Engineer: The target is a type III secretion protein from Pectobacteriaceae: MTSTELAAMLERWLNGGTPTLQLDIDGGAVALVRQSSGVACSAAIPLRALPDEPMLARALQLADAAHAQFQDDTAILSLSPQDEQLWLWMRPDADDVMQLCRSLETLLNQRDVWLSLLTPRAKTPVSAPLNLNTLAFLQGERHA

The starting minibinder is: MEELEEFADEAIADIARRLGDDYRLVDARPLEDEDGEVRYLFGLFEDIDTGEEHIILWARRRPR

Structure prediction before any mutation:
Amino acid sequence: MTSTELAAMLERWLNGGTPTLQLDIDGGAVALVRQSSGVACSAAIPLRALPDEPMLARALQLADAAHAQFQDDTAILSLSPQDEQLWLWMRPDADDVMQLCRSLETLLNQRDVWLSLLTPRAKTPVSAPLNLNTLAFLQGERHA
Amino acid sequence: MEELEEFADEAIADIARRLGDDYRLVDARPLEDEDGEVRYLFGLFEDIDTGEEHIILWARRRPR
């Protein structure tokens, strides 16, 4: 998808009344949601396998480092209970198409970095310094 | 413990600043890092408009 095509889709969505826009960009799901306080943007990290506890522990450690480096530009890392995939979220400070496009570009750049960091290189195990019961907590929250 | 309560409040405030007031914390699990310090939070946040849930993986900022 070209940046011109993206801007056109965003402009139509912003002018319409639909609360959610679903996109597929470079093989990954992207969603925009219109909320009371503005637009929220999210991008799935298209990992080949569902996250396990070692990957979640590594993701937490990397989120700490990313926040220290990028501060306010850092997208927020989340796990979706519905698809069990990792997603990045941000709230753009944007009321027009060009600012929203720049925010999405920033989000997608971070997604590509996250995908690279979380994709295992062959024979490199992911250590899990965190409590191994993290997945039980996440599964329990989905049933509450 | 005041430290655990303050930690959770810090995470809630950070998420509200970054994502807005459209989310509510429904449940949370604080987690320890490698040194035994409570530095991470798995927070179940709910979109107040749609009811959609997200599990945010949050880490407290380290001083520079």
């Amino acid at each position: 998808m070209t940046s011109t095509e993206l801007a056109a889709m965003l402009e139509r969505w912003l002018n319409g009344g639909t609360p959610t826009l679903q996109l597929d960009i470079d093989g990954g799901a992207v969603a925009l949601v219109r909320q009371s306080s503005g637009v929220a943007c999210s991008a799935a990290i298209p990992l080949r396998a569902l996250p396990d506890e070692p990957m979640l522990a590594r993701a937490l450690q990397l989120a700490d480092a990313a926040h220290a480096q990028f501060q306010d530009d850092t997208a927020i890392l989340s796990l979706s209970p519905q698809d069990e995939q990792l997603w990045l979220w941000m709230r753009p400070d944007a009321d027009d198409v060009m600012q929203l496009c720049r925010s999405l570009e920033t989000l997608l750049n971070q997604r590509d970095v996250w995908l690279s960091l979380l994709t295992p290189r062959a024979k490199t195990p992911v250590s899990a310094p965190l409590n191994l019961n993290t997945l039980a907590f996440l599964q329990g929250e989905r049933h509450a | 413990m005041e430290e655990l309560e303050e930690f959770a409040d810090e995470a809630i405030a950070d998420i509200a600043r970054r994502l807005g007031d459209d989310y509510r914390l429904v449940d949370a699990r604080p987690l320890e890092d490698e040194d035994g310090e409570v530095r991470y939070l798995f927070g179940l946040f709910e979109d107040i408009d749609t009811g959609e849930e997200h599990i945010i993986l949050w880490a407290r900022r380290r001083p520079r």

Analyst: None of these binders has been made or tested, so every structure and binding effect is a prediction.

Engineer: Would E53R hurt the binder's grip on the target?

Analyst: No, it is predicted to improve it, and this becomes the current lead. On the binder's third strand, Glu53 only grazes target Pro81, while arginine grazes Pro81 and Gln82. Binder Asp27 also gains packing against target Phe137. Positive charge may suit the neighborhood of target Glu141.

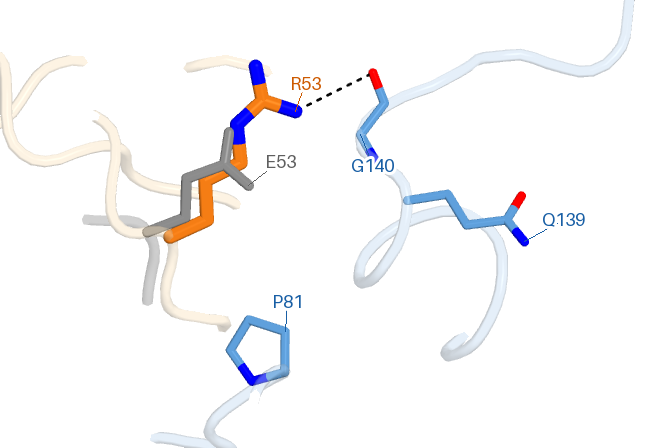
Close-up of E53R near target Pro81, with the old side chain gray, the new one orange and target residues blue. In every panel, a dashed line is a polar contact in that particular model; the description keeps to bonds found in a majority of the models.

Engineer: Predict the outcome of D22T/L44F on complex formation.

Analyst: It is predicted to be disfavored, so the current lead stays. Binder loop residue Asp22 hydrogen-bonds to target Ser36 and Ser37 and forms a salt bridge with Arg91. Neutral threonine keeps only a hydrogen bond to target Gln35. On the second strand, Phe44 loses leucine's faint touch on target Phe137. Either change could be responsible.

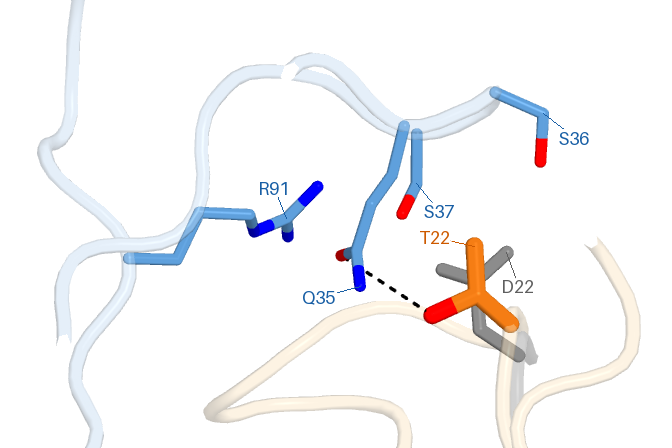
D22T beside target Gln35, Ser36, Ser37 and Arg91.

Engineer: What is the binding consequence of R29V/F42I?

Analyst: Decline, predicted to be large, with no reliable placement on the target. In the current lead, first-strand Arg29 rests against target Phe137, and second-strand Phe42 against Leu60 and Phe137. The shorter replacements may not reach this hydrophobic surface, though their effects can't be separated.

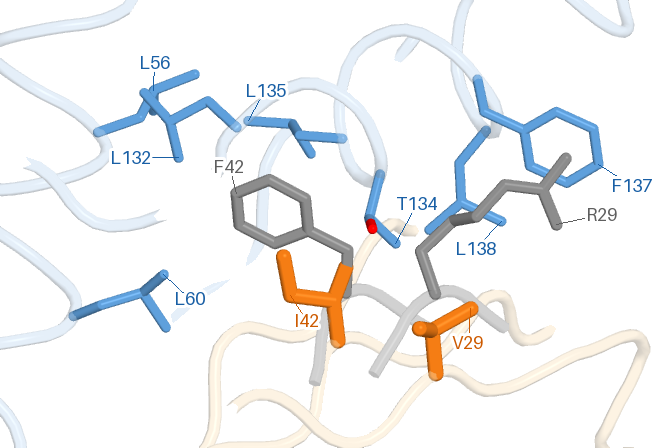
R29V/F42I with target Leu60, Phe137 and Leu138.

Engineer: Say what H54E does to the interaction.

Analyst: It loosens it greatly in the prediction, leaving the binding mode uncertain. His54, on the binder's third strand, only brushes target Ser78, Leu79 and Pro81. A negative charge is probably costly to bury there.

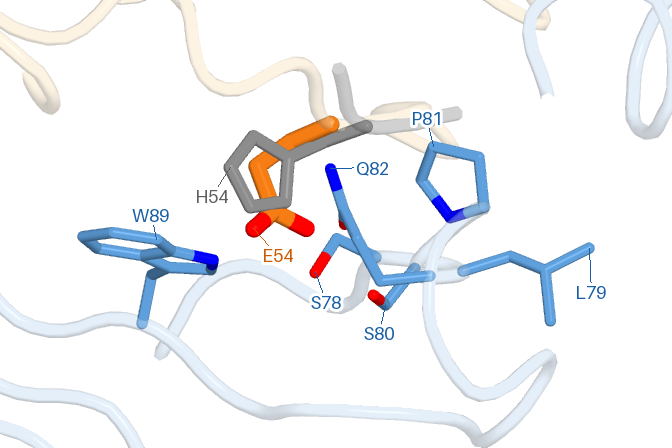
H54E near target Ser78, Leu79, Pro81 and Trp89.

Engineer: Good or bad for binding: Y40K?

Analyst: Bad, by the prediction. Second-strand Tyr40 lies against target Leu60 and Leu130. Lysine keeps Leu60 but exchanges Leu130 for Gln61, suggesting that a broad ring covers these leucines better than a thin, charged chain.

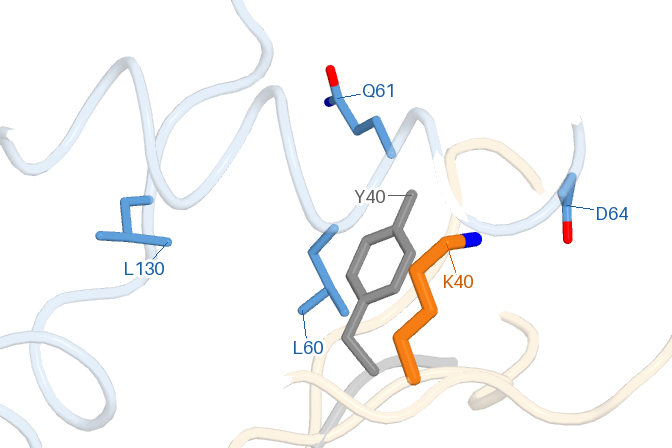
Y40K with target Leu60, Gln61 and Leu130.

Engineer: Does L19W leave binding unchanged?

Analyst: No, predicted binding drops sharply. Leu19, in the binder's helix, sits against target Ile76 and Trp89, and its backbone hydrogen-bonds to Arg91. Tryptophan keeps the packing but loses that bond, perhaps because its bulk displaces the helix.

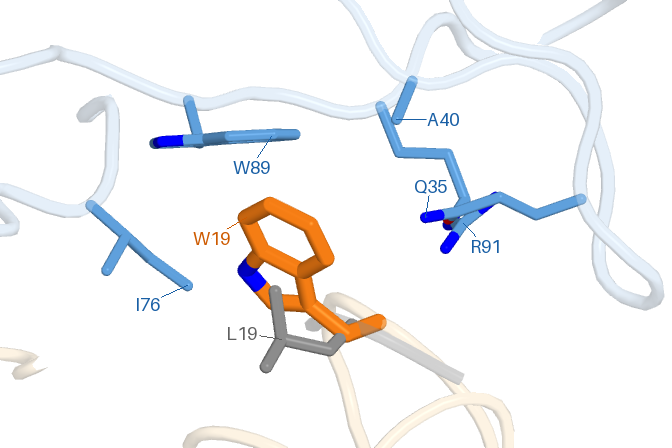
L19W among target Ile76, Trp89 and Arg91.

Engineer: Would W58Y hurt the binder's grip?

Analyst: No, it is predicted to improve it greatly, and it joins Arg53 in the current lead. Either ring at this third-strand position only skims target Leu60. Binder Glu34 gains packing against target Gln61, but the contacts don't explain so large an effect.

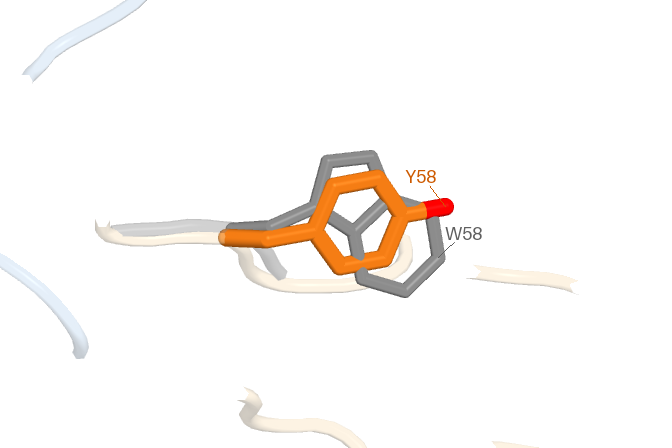
W58Y, with no target residue near enough to be drawn.

Engineer: How does L57V affect complex formation?

Analyst: It is predicted to be strongly disfavored. Third-strand Leu57 pairs its backbone with target Leu77 and nestles among Leu56, Leu60, Leu77 and Ser78. Valine keeps the pairing but loses target Leu56 and Ser78, so it probably underfills the pocket.

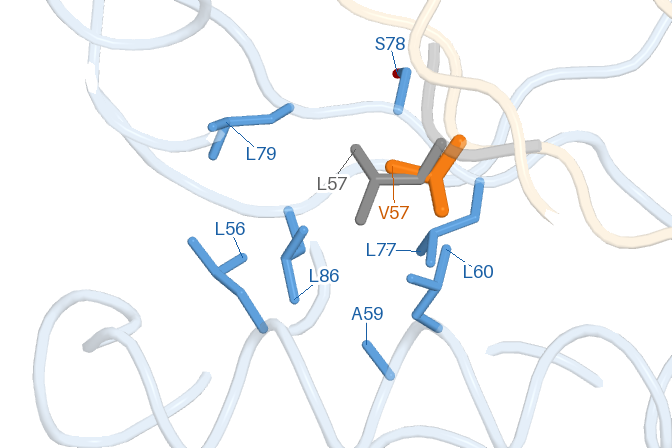
L57V among target Leu56, Leu60, Leu77 and Ser78.

Engineer: A verdict on the binding consequence of R29E?

Analyst: Decline, and a steep one as modelled. Both arginine and glutamate lean on target Phe137, so the contacts don't account for it. The current lead keeps Arg29.

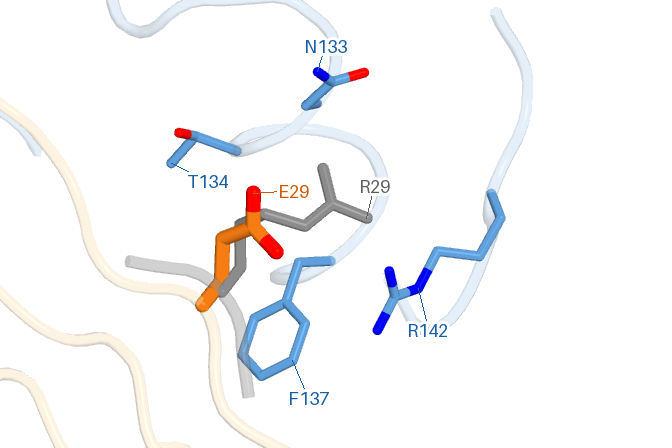
R29E near target Thr134 and Phe137.

Engineer: What does D21P/H54M do to the interaction?

Analyst: Nothing notable; it is predicted to hold, and neither change is kept. In the binder's loop, Pro21 grazes target Ser37 just as aspartate does. Met54 packs against target Ser78 and Trp89, going beyond histidine's light touch, but binder Arg62 loses a backbone hydrogen bond to target Asp64.

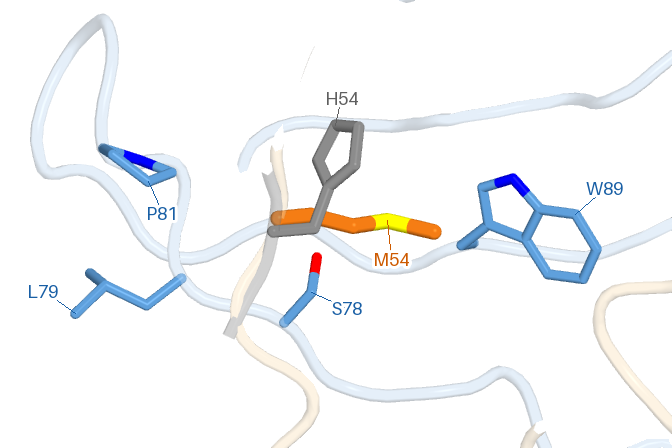
H54M with target Ser78 and Trp89.

Engineer: Good or bad for binding: E34Q/I55D?

Analyst: Very bad, in the prediction, with no dependable docking arrangement. Binder loop residue Glu34 hydrogen-bonds to target Gln61. Third-strand Ile55 pairs its backbone with target Leu79 and packs against Leu79, Pro81 and Leu138. Aspartate in that greasy spot is the likelier cause, though this step doesn't isolate it.

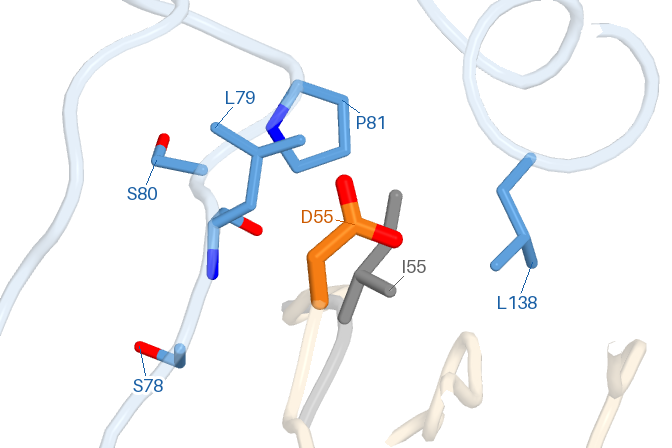
I55D laid onto the earlier design's pose, near target Leu79, Pro81 and Leu138.

Engineer: Does M1S/H54M leave binding unchanged?

Analyst: No, predicted binding goes up, and both changes enter the current lead. Neither methionine nor serine at the binder's N-terminus makes lasting target contact. Met54 again packs against target Ser78 and Trp89, while binder Leu19 loses target Ile76. Methionine plausibly suits that surface, but it brings no net gain alongside D21P, so the credit stays with the pair.

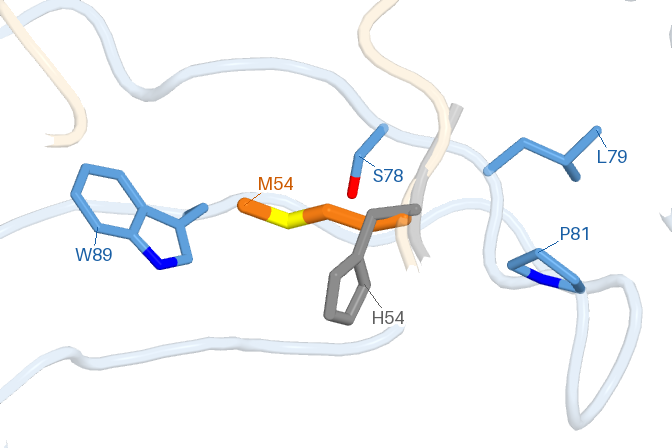
H54M beside target Ser78, Leu79, Pro81 and Trp89.

Engineer: Would L57F hurt the binder's grip?

Analyst: No, predicted binding holds steady, and the current lead keeps leucine. Phenylalanine preserves leucine's contacts and also reaches target Leu56, Ala59, Leu79 and Leu86, while binder Arg61 loses packing against target His67. The pocket seems to accept extra bulk without rewarding it.

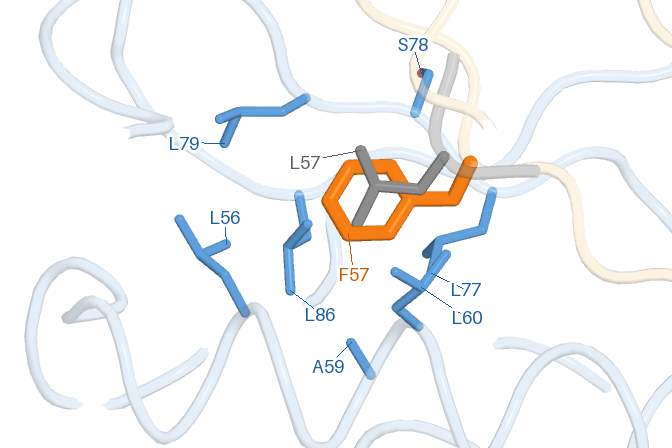
L57F among target Leu56, Ala59, Leu60, Leu79 and Leu86.

Engineer: Predict the outcome of I56L on complex formation.

Analyst: The prediction strongly disfavors it. Third-strand Ile56 rests on target Ile76. Leucine keeps that contact and adds target Ser78, while binder Arg61 loses packing against target His67. Isoleucine's branching near the backbone favors strands and may hold this one in shape.

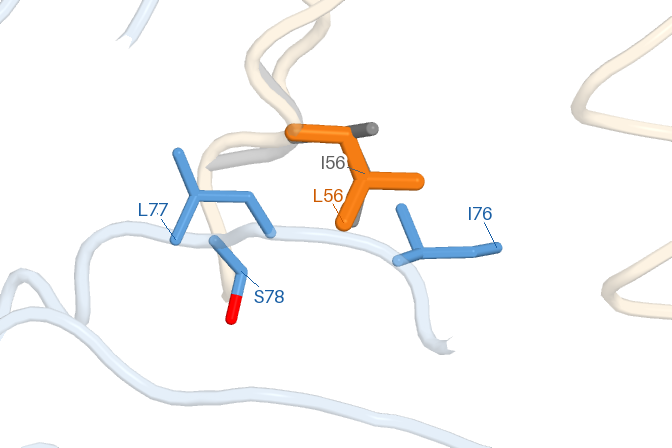
I56L beside target Ile76, Leu77 and Ser78.

Engineer: The binding consequence of R61H?

Analyst: None, as predicted, so Arg61 stays. In the binder's tail, arginine touches and hydrogen-bonds to target His67, whereas histidine bonds to target Asp64. One polar contact apparently substitutes for another.

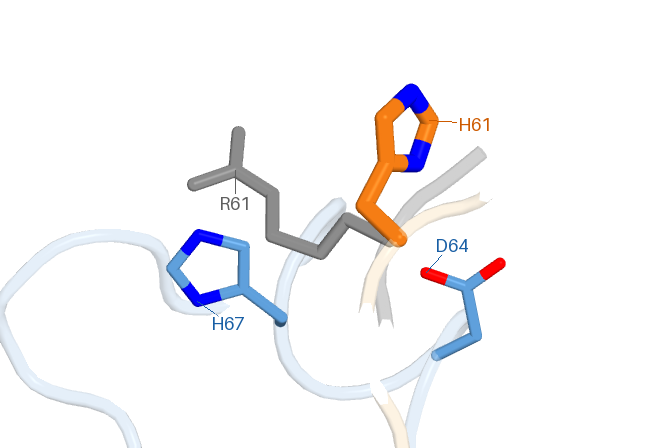
R61H with target Asp64 and His67.

Engineer: Say what D22S/L57S does to the interaction.

Analyst: It is predicted to loosen it severely, and no trustworthy complex emerges. Serine lacks the charge that binder Asp22 offers target Arg91, and the nonpolar bulk that binder Leu57 sets against target Leu60 and Leu77. Both losses could matter.

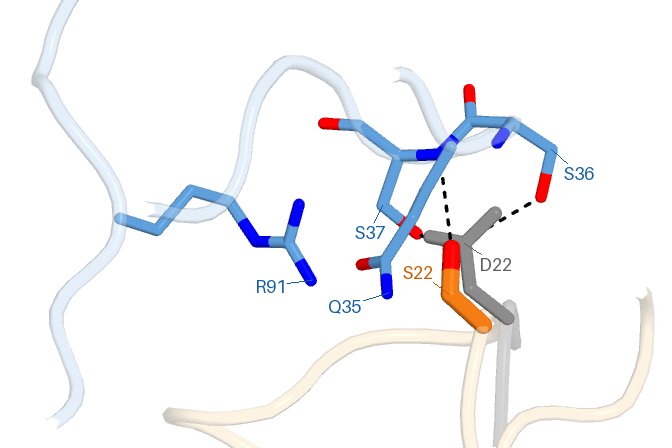
D22S near target Gln35, Ser36, Ser37 and Arg91.

Engineer: Good or bad for binding: R29E/Y58W?

Analyst: Neither, by the prediction, so the current lead stands. Binder Glu29 keeps arginine's contact with target Phe137 but loses Thr134, and Trp58 skims target Leu60 as tyrosine does. Earlier steps make each change look very costly, and the contacts don't explain why the pair is tolerated here. Their effects may depend on the rest of the binder.

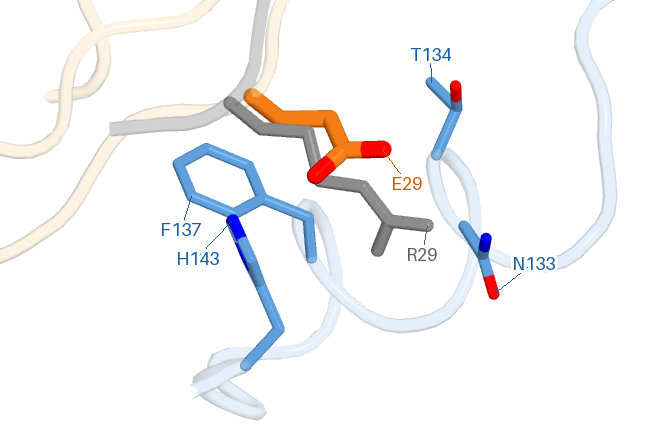
R29E beside target Thr134 and Phe137.

Engineer: Which design comes out best overall?

Analyst: The one carrying M1S/E53R/H54M/W58Y, which has a confidently modelled interface and is predicted to bind far better than the start. Its Arg53 forms a salt bridge with target Glu141. The sequence is: SEELEEFADEAIADIARRLGDDYRLVDARPLEDEDGEVRYLFGLFEDIDTGERMIILYARRRPR

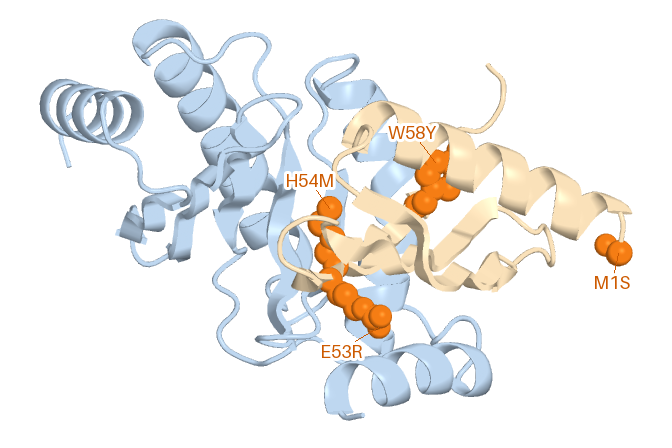
The whole final complex, target pale blue and binder pale orange, with side chains that differ from the start as orange spheres.

Engineer: What does this target want from a binder?

Analyst: The predictions favor a strand that pairs with target Leu77 and Leu79 and carries nonpolar side chains. That means isoleucine at binder positions 55 and 56, leucine or phenylalanine at 57, and possibly methionine at 54. Beside it, binder Tyr40 and Phe42 cover the hydrophobic patch around target Leu60, and Leu19 fits against target Trp89.

Around that core, they favor binder Asp22 facing target Ser37 and Arg91, and Arg53 near target Glu141. Binder Arg29 with Tyr58 is a favored combination, though its benefit depends on context, and position 61 accepts arginine or histidine.

They argue against acidic side chains at binder position 54 and probably 55, a smaller residue at 57, leucine at 56, lysine at 40 and tryptophan at 19. Extra contacts alone do not assure better predicted binding.